User: The target is a TPR repeat family protein from Orientia tsutsugamushi.

Target sequence: MLLIDNYDIAIKHKPDLAEAYMNKGVALRKLGQHQEAIKKFNLAIKYQPGFAEAYMNKGDTLKQLGQREKAIKNFELAIKYNPGLIAPYISNVLKKLEMQ

Starting antibody Fv, numbered sequentially along each chain: VH: QVQLQESGPGLVKPSETLSLTCSVSGGSVSAYSWTWIRQPPGKGLEWVGYIYPSGIINYNPSLKSRITISVAPSKNHFSLELTSMTAADTAVYYCARFDLEDGILTRYWGQGTLVTVSS VL: DIVMTQSPVSLPVTPGEPASISCNSSQSLSDDVDDIYFDWYLQKPGQSPKLMIYLVSNRYFGVPDRFSGSGSGTDFTLKISRVEAEDVGVYYCMQSDQSPYTFGPGTRVDIK

Predicted structure:
């Protein structure tokens, strides 16, 4: 709760902070608020359209909701925007999702 | 400016394999996802399938046992193969670019190519 | 499979008059978790379909502001505030929310 409030304060004063939206989404996911987390990841992407981590976190959240096809789409975008840093993790997740 | 052009045979015999190619200009075939759509003459549109940049494919389940979609980066095109053709497969076949960012399955369409299955 | 239906099947219009096309999905399209992947396409005579509206209500580049889309759940609408002669053709709705992706059967818009 307090950590989420700090991200709310940052967003209010610097509303174009894509990282703050992404971090708020991660916190909401950890609280089990998957739908609200996705809304924050979408805002992070809106303010930074190439934000690979936001796409990855959105994909992970969609996967947990059982939305396989939408998860794949977001993981593909995460690889597109940052093929070096997160690709081994995402490639492994994609292989598992394809097998389903 | 992105342009897509289908090519392949206009006439296919029953039970044979259709092979279509979509040539891409104004962008790299490796950078996007790619969709095939078909339209029987005088009828509506049917989604055939698409391929992601990773090579993962999503097919219409009604066609999945007969369909292959592939990408040829060296020639900057992608392809559709559909086996065991029947009269029900007679249609105009369109290729299209799938833009994952906006979720637009068919942002740019090719001109379409009529494929007729006749005995 | 999500079945898309459209009404009317045929819509004769007089230029300058408003027009409205309805599309219904057999299942609710997802709107609480992510965007609603619902589009409108126009196929002019002898041409490939072209994107008009995506994500329910977003006009694609170059689409005039007389076109508007709306809806949620199972009910979606395309409105043309003042039809022009260039607007004739077949309008298709399409969902890409859930595989298999499906199109509506089309609404033919013609000049009276």
């Amino acid at each position: 709760m307090l950590l989420i409030d700090n991200y709310d304060i940052a967003i209010k004063h610097k509303p174009d902070l894509a990282e703050a939206y992404m971090n708020k989404g991660v916190a909401l996911r950890k609280l089990g608020q998957h739908q609200e987390a996705i809304k924050k990841f979408n805002l992070a992407i809106k303010y930074q359209p190439g934000f690979a981590e936001a796409y990855m976190n959105k994909g992970d959240t969609l996967k947990q909701l059982g939305q396989r096809e939408k998860a794949i789409k977001n993981f593909e975008l995460a690889i597109k925007y940052n093929p070096g840093l997160i690709a081994p993790y995402i490639s492994n997740v994609l292989k598992k999702l394809e097998m389903q | 400016q992105v342009q897509l052009q289908e090519s392949g045979p206009g006439l296919v015999k029953p039970s044979e394999t259709l092979s279509l190619t979509c040539s891409v200009s104004g962008g790299s075939v490796s950078a996007y996802s790619w969709t095939w759509i078909r339209q029987p003459p005088g009828k509506g549109l049917e989604w055939v399938g698409y391929i992601y940049p990773s090579g993962i494919i999503n097919y219409n389940p009604s066609l999945k046992s007969r369909i292959t979609i592939s990408v040829a980066p060296s020639k900057n095109h992608f392809s559709l193969e559909l086996t065991s053709m029947t009269a029900a497969d007679t249609a105009v076949y369109y290729c299209a670019r799938f833009d994952l960012e906006d979720g637009i399955l068919t942002r740019y369409w090719g001109q379409g190519t009529l494929v007729t299955v006749s005995s | 499979d999500i079945v898309m239906t459209q009404s009317p099947v045929s819509l004769p219009v007089t230029p300058g008059e408003p027009a409205s096309i309805s599309c219904n999905s057999s299942q609710s399209l997802s709107d609480d978790v992510d965007d609603i992947y619902f589009d409108w396409y126009l196929q002019k005579p002898g041409q490939s379909p072209k994107l008009m509206i995506y994500l329910v209500s977003n006009r694609y580049f170059g689409v005039p502001d007389r076109f508007s889309g709306s809806g949620s759940g199972t009910d979606f609408t395309l409105k043309i505030s003042r039809v022009e002669a260039e607007d004739v053709g077949v309008y298709y709705c399409m969902q890409s929310d859930q595989s298999p992706y499906t199109f509506g059967p089309g609404t033919r818009v013609d000049i009276k």

Advisor: All the structures and outcomes here are computed, and none has been checked by experiment.

User: What does VH Leu100→Phe do to the starting design?

Advisor: It is computed to be strongly unfavorable, so the start remains the baseline. Leu100, in CDR-H3, rests against target Leu77, whereas the Phe variant cannot be placed reliably on the target. A rigid aromatic ring may be too bulky for this spot on the helix.

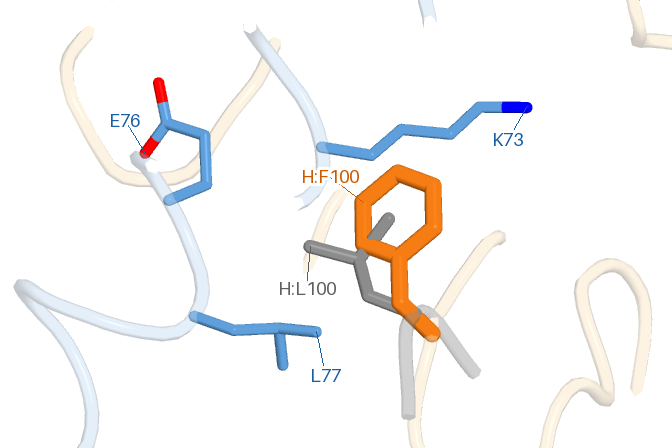
VH Leu100→Phe near target Lys73, Glu76 and Leu77, with the old side chain gray, the new one orange and the target's residues blue. These views use one predicted model apiece and draw its polar contacts as dashes; the text goes by what most predictions agree on, which may be fewer bonds.

User: What about VH Ser54→Asp?

Advisor: The calculation heavily disfavors it, and Ser stays. This CDR-H2 serine hydrogen-bonds to target Glu76 through both backbone and side chain. With Asp, no dependable binding mode emerges, probably because a hydroxyl donor gives way to a carboxylate that repels the glutamate.

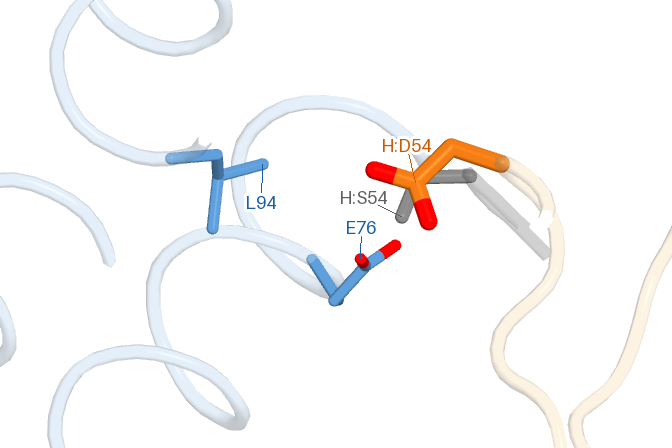
VH Ser54→Asp, overlaid on the earlier pose, with target Glu76 and Leu94.

User: And VH Tyr50→His?

Advisor: This is predicted to be beneficial and becomes the baseline. Tyr50, in CDR-H2, hydrogen-bonds to target Glu69, while His makes no persistent contact. VL Ser99 also loses its bond to Glu69, and VH Tyr52 and Phe98 leave target Lys73. In exchange, the VL Ser96 backbone bonds to Lys73 and VH Leu100 reaches target Glu76. The smaller ring may let the loops settle better.

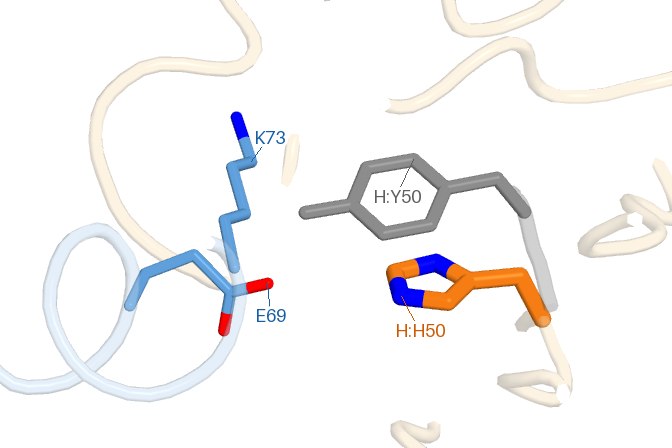
VH Tyr50→His beside target Glu69 and Lys73.

User: How does VL Ser96→Tyr + Gln98→His + Tyr101→Trp fare?

Advisor: It is computed to be very unfavorable and is dropped. Within CDR-L3, Trp101 keeps the hydrogen bond and packing with target Glu69, and His98 stays as peripheral as Gln was. Tyr96, however, loses the backbone bond to target Lys73, while VH Leu100 and Glu101 lose contact with target Glu76 and Tyr81, respectively. Crowding is plausible, but no single substitution can be blamed.

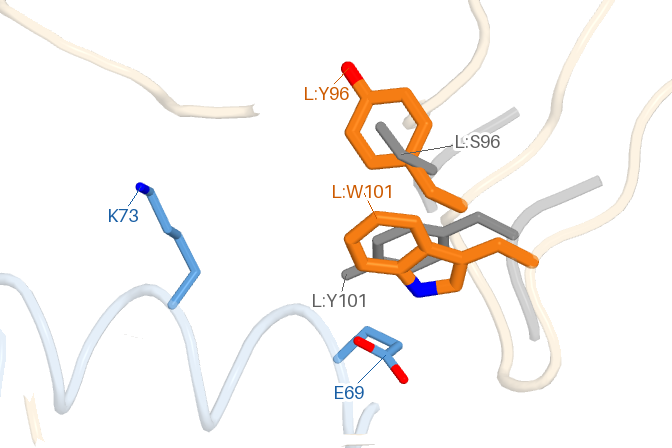
VL Tyr101→Trp and Ser96→Tyr with target Glu69 and Lys73.

User: What comes of VH Trp34→Ser + Ile56→Leu + Leu100→Ile?

Advisor: The calculation favors the set, and all three carry forward. Position 34, in CDR-H1, has no lasting target contact either way. Leu56 in CDR-H2 keeps the packing against target Leu94 and Glu98 and adds Ile72, a natural partner for an aliphatic side chain. Ile100 only grazes target Leu77, where Leu lay against both it and Glu76. New hydrogen bonds join VH Asn58 to target Arg68 and VL Tyr101 to target Lys73. The credit belongs to the combination.

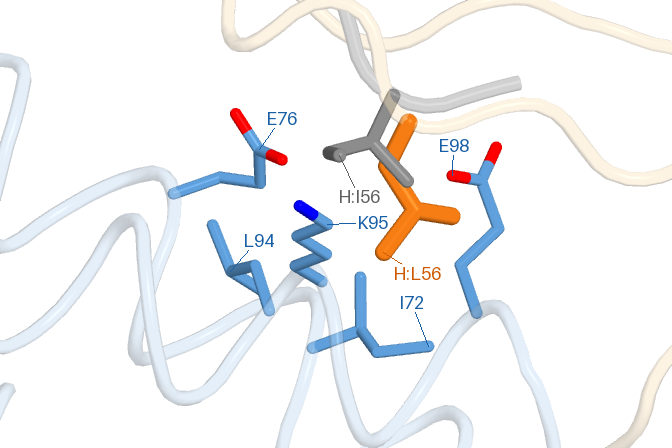
VH Ile56→Leu among target Ile72, Glu76, Leu94, Lys95 and Glu98.

User: What is the effect of VL Asp35→His?

Advisor: It is predicted to be deleterious, so Asp is retained. Either residue at this CDR-L1 position bonds to target Lys70 through its backbone, so the contacts do not explain the result. Losing a negative charge near a lysine-rich surface may contribute.

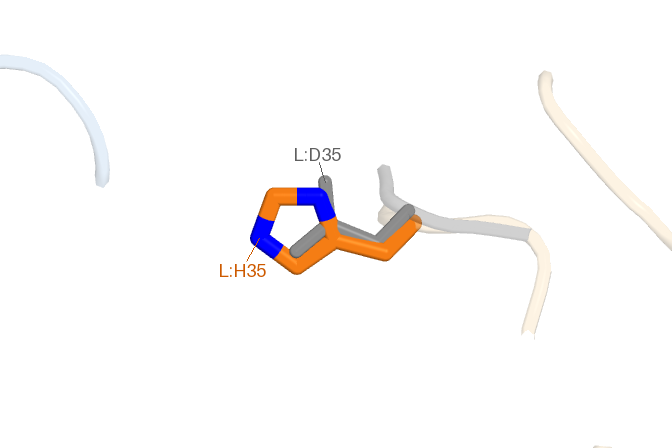
VL Asp35→His, with no target residue near enough to be drawn.

User: And VH Glu101→Gly + VL Asp32→Glu + VL Tyr37→Thr?

Advisor: Together they are computed to be favorable and form the new baseline. Gly101 in CDR-H3 gives up a salt bridge to target Lys80. In CDR-L1, Thr37 largely withdraws from target Lys70 and Lys73, where Tyr was packed, and position 32 still just brushes target Gln35. VL Val33 loses target Ile38. Meanwhile, the VH Val29 backbone bonds to Lys80, VH His50 bonds to target Glu69, and VH Tyr52 settles against Glu69. Trimming side chains may allow a better overall fit, though the individual effects are unresolved.

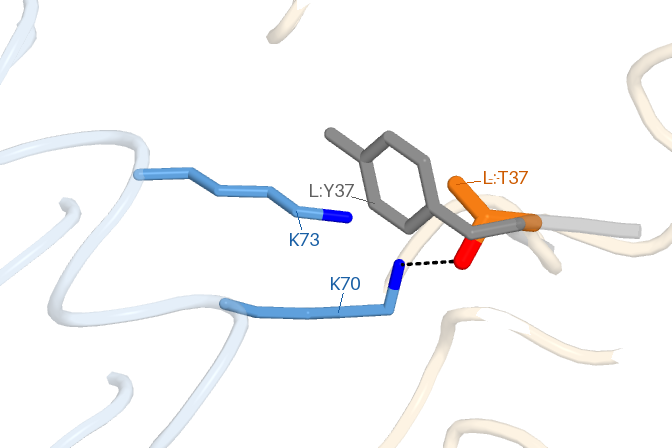
VL Tyr37→Thr next to target Lys70 and Lys73.

User: What happens with VH Ile57→Asn + VH Asp102→Tyr + VL Ser30→Gln?

Advisor: This step is strongly disfavored by the calculation and is not kept. Asp102, in CDR-H3, forms a salt bridge with target Lys80, bonds to Tyr81 and lies against Leu77. Tyr keeps Leu77 but trades the other partners for target Ile45, Tyr55, Lys58 and Asn74. Asn57 in CDR-H2 loses the backbone bond to target Glu98, while Gln30 in CDR-L1 gains contacts with target Gln67 and Lys70. VH His50 and Tyr52 lose contacts with target Glu69, and VH Asn58 with target Arg68. The new interactions apparently cannot make up for the weakened CDR-H2 network.

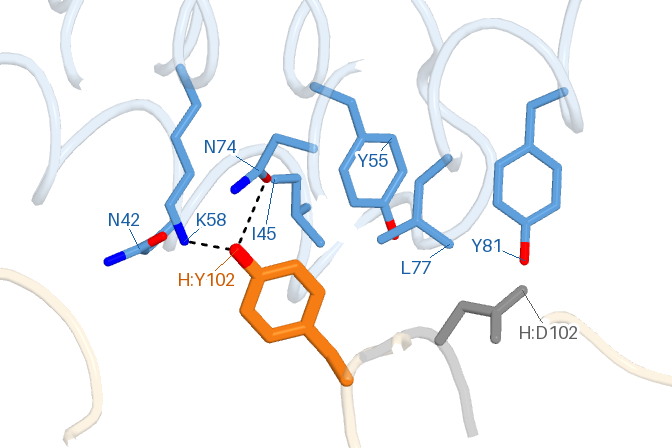
VH Asp102→Tyr with target Ile45, Tyr55, Lys58, Asn74, Leu77 and Tyr81.

User: How about VL Val33→Glu?

Advisor: The substitution is computed to be unfavorable, and Val stays. In CDR-L1, Val33 nestles against target Gln35, Leu65 and Gln67, whereas Glu lies against target Lys39 instead. The VH Val29 bond to target Lys80 and the VL Asp34 packing with target Lys70 also disappear. A long, charged side chain seems a poor match for this partly nonpolar patch.

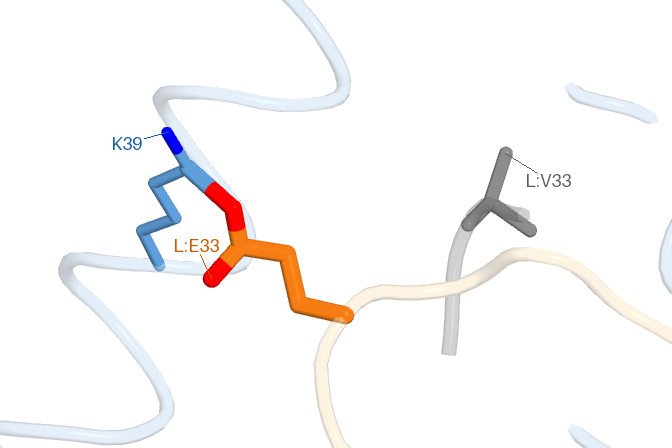
VL Val33→Glu near target Lys39, with the old binder superimposed on the new pose.

User: What does VH Tyr52→Val do?

Advisor: It is predicted to be highly deleterious, leaving the baseline unchanged. The CDR-H2 tyrosine spreads across target Glu69, Ile72, Lys73 and Glu76 and hydrogen-bonds to Glu69. With Val, the complex has no trustworthy arrangement, presumably because Val offers neither the broad ring nor the hydroxyl.

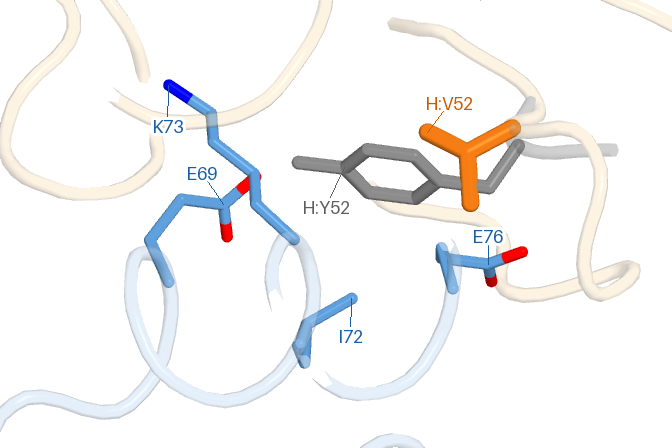
VH Tyr52→Val, overlaid on the earlier pose, with target Glu69, Ile72, Lys73 and Glu76.

User: And VL Ser96→Asn?

Advisor: That is predicted to be roughly neutral, so the baseline keeps Ser. The backbone bond to target Lys73 survives, suggesting that another small polar residue fits. In CDR-H3, Asp102 gains target Tyr55 but loses Leu77 and its Lys80 salt bridge, and Ile100 also leaves Leu77, with little net effect.

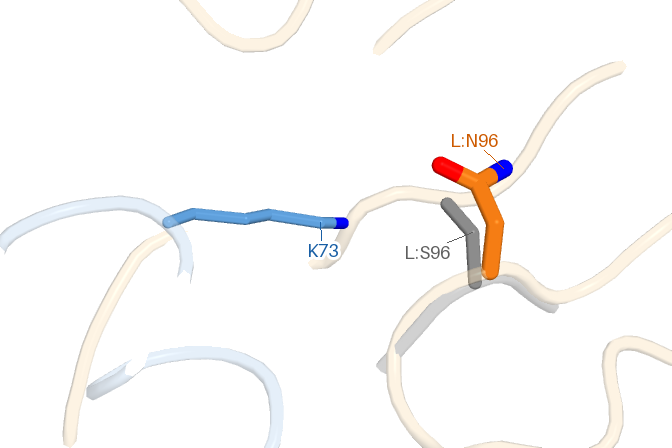
VL Ser96→Asn beside target Lys73.

User: What about VH Ser54→Lys + VH Asp102→Gly + VL Val33→Ile?

Advisor: The calculation disfavors this by a wide margin, and it is discarded. The variant has no reliable placement, so its contacts cannot be read. It removes both the serine hydroxyl that bonds to target Glu76 and the carboxylate that pairs with target Lys80. Either loss could matter, which leaves the mild change to Ile33 impossible to judge.

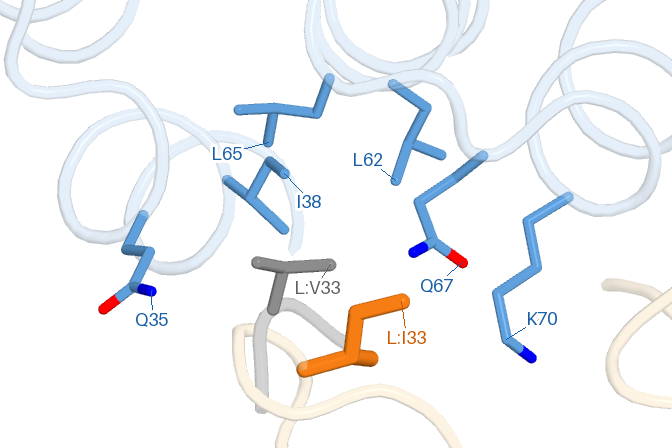
VL Val33→Ile, overlaid on the earlier pose, with target Gln35, Ile38, Leu62, Leu65, Gln67 and Lys70.

User: How does VL Val33→Met fare?

Advisor: It is predicted to be deleterious and is set aside. Met only skims target Gln35, Ile38 and Asn42, losing the snug fit of Val against Gln35, Leu65 and Gln67. Taken with the Glu result, this suggests that compact shape matters here and hydrophobicity alone is not enough.

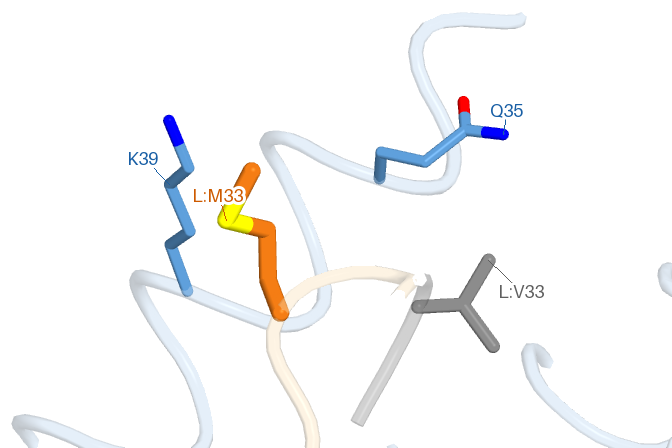
VL Val33→Met near target Gln35 and Lys39, with the old binder superimposed on the new pose.

User: What comes of VH Leu105→Tyr?

Advisor: It is computed to be favorable and joins the baseline. Neither residue at this CDR-H3 position holds a consistent contact with the target, so the contacts offer no explanation. Tyr might support the loop's shape from within the antibody.

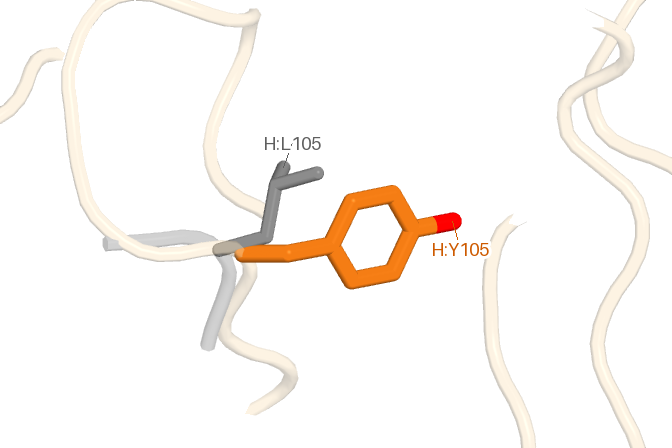
VH Leu105→Tyr, with no target residue within drawing range.

User: And VH Ser54→Gly + VH Gly101→Trp + VL Ser99→Trp?

Advisor: The combination is predicted to be severely deleterious and is not adopted. Gly101 sits lightly by target Tyr55 and Leu77, as does Ser99 by target Arg68 and Glu69, and the variant yields no credible complex. The tryptophans may not fit, or losing the Ser54 hydroxyl at target Glu76 may be enough.

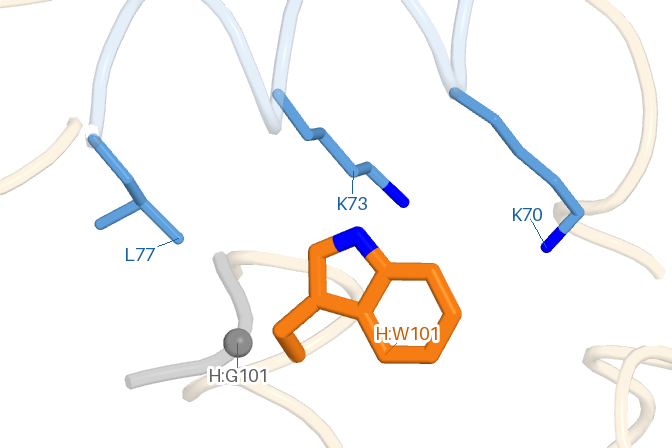
VH Gly101→Trp, overlaid on the earlier pose, with target Lys70, Lys73 and Leu77.

User: What is the effect of VH Ala31→Ser + VH Tyr52→Ile + VL Asp35→Leu?

Advisor: It is computed to be markedly unfavorable, so the baseline stands. How this variant would sit on the target is uncertain. Ala31, in CDR-H1, only borders target Leu77 and Lys80. The likelier causes are losing the Tyr52 ring over target Glu69 through Glu76 and losing Asp35 near target Lys70, since replacing either alone is already disfavored.

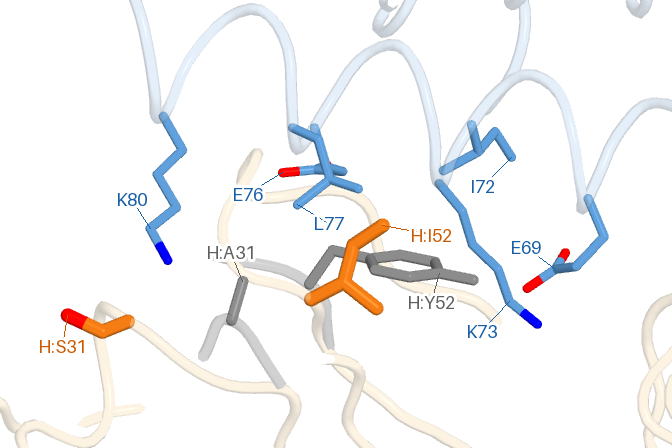
VH Tyr52→Ile and Ala31→Ser, overlaid on the earlier pose, with target Glu69, Ile72, Lys73, Glu76, Leu77 and Lys80.

User: What happens with VL Asp34→Asn + Ser99→Arg + Tyr101→Gly?

Advisor: The calculation strongly disfavors it, and none of it carries forward. No well-defined complex is predicted. Asn34 lacks the charge for the CDR-L1 salt bridge to target Lys58, Gly101 lacks the side chain that bonds to and covers target Glu69, and Arg99 would put positive charge near target Arg68. Any of these could contribute.

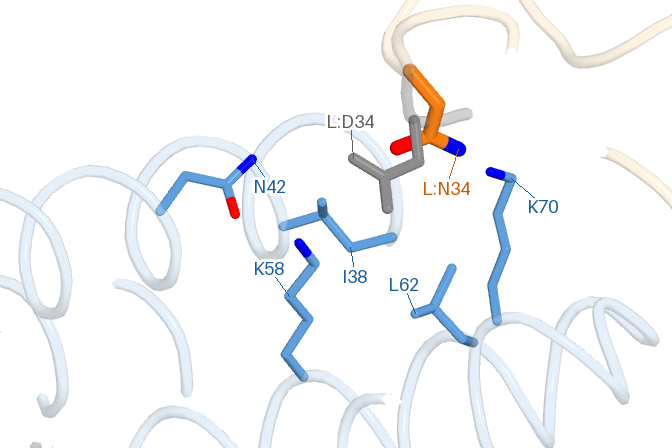
VL Asp34→Asn, overlaid on the earlier pose, with target Ile38, Asn42, Lys58, Leu62 and Lys70.

User: And VH Leu56→Thr?

Advisor: This is predicted to be about neutral, and Leu remains. Thr exchanges packing against target Ile72, Leu94 and Glu98 for a hydrogen bond to target Glu76. VH Ile57 gains packing with Glu98, while VH Tyr52 loses its packing with target Glu69. The polar gain seems to offset the nonpolar loss.

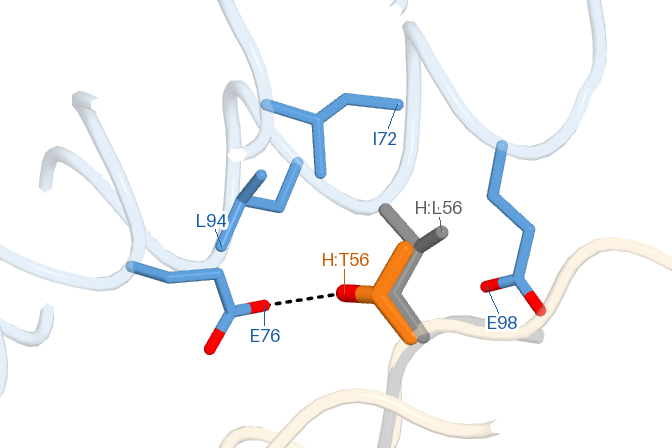
VH Leu56→Thr among target Ile72, Glu76, Leu94 and Glu98.

User: Which design comes out best overall?

Advisor: The baseline carrying VH Trp34→Ser + Tyr50→His + Ile56→Leu + Leu100→Ile + Glu101→Gly + Leu105→Tyr and VL Asp32→Glu + Tyr37→Thr. It is computed to be far more favorable than the start, with a confidently modelled interface.

Final sequence: VH: QVQLQESGPGLVKPSETLSLTCSVSGGSVSAYSSTWIRQPPGKGLEWVGHIYPSGLINYNPSLKSRITISVAPSKNHFSLELTSMTAADTAVYYCARFDIGDGIYTRYWGQGTLVTVSS VL: DIVMTQSPVSLPVTPGEPASISCNSSQSLSDEVDDITFDWYLQKPGQSPKLMIYLVSNRYFGVPDRFSGSGSGTDFTLKISRVEAEDVGVYYCMQSDQSPYTFGPGTRVDIK

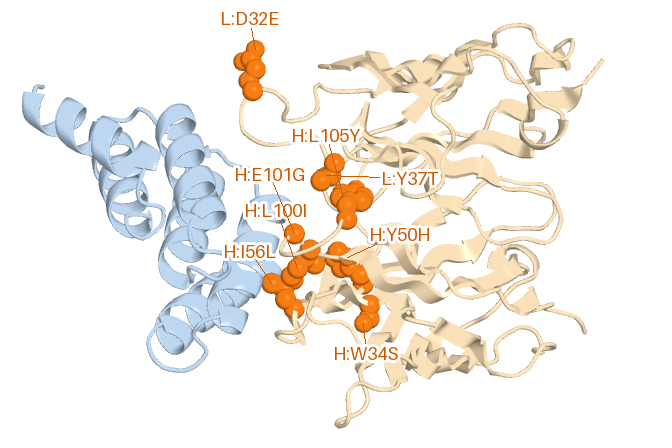
The whole final complex, with the target pale blue, the binder pale orange and the side chains that differ from the start as orange spheres.

User: What does this target want from a binder?

Advisor: The predictions favor a grip centered on the target helix running from Arg68 to Tyr81. Its glutamates suit hydrogen-bond donors: VH His50, Tyr52 and Asn58 and VL Tyr101 for Glu69, and VH Ser54 for Glu76. The clearest preferences are for the broad ring at VH 52 and the small hydroxyl at VH 54.

Around that core, the modelled interface pairs acids with target lysines: VL Asp34 with Lys58, VL Asp97 with Lys70 and VH Asp102 with Lys80, although none of these pairs is tested alone. Asp is also preferred to His at VL 35. The calculations favor an aliphatic side chain at VH 100, where Ile ends up against target Lys73, Glu76 and Leu77, and a compact one at VL 33. There is more latitude at VH 56, with Leu or Thr, and at VL 96, with Ser or Asn.

The predictions argue against an acid facing target Glu76, a small aliphatic residue at VH 52, Phe at VH 100 and long side chains at VL 33. Combinations that put bulky aromatics in place of small CDR3 residues also fare poorly, whereas several favored steps make interface side chains smaller.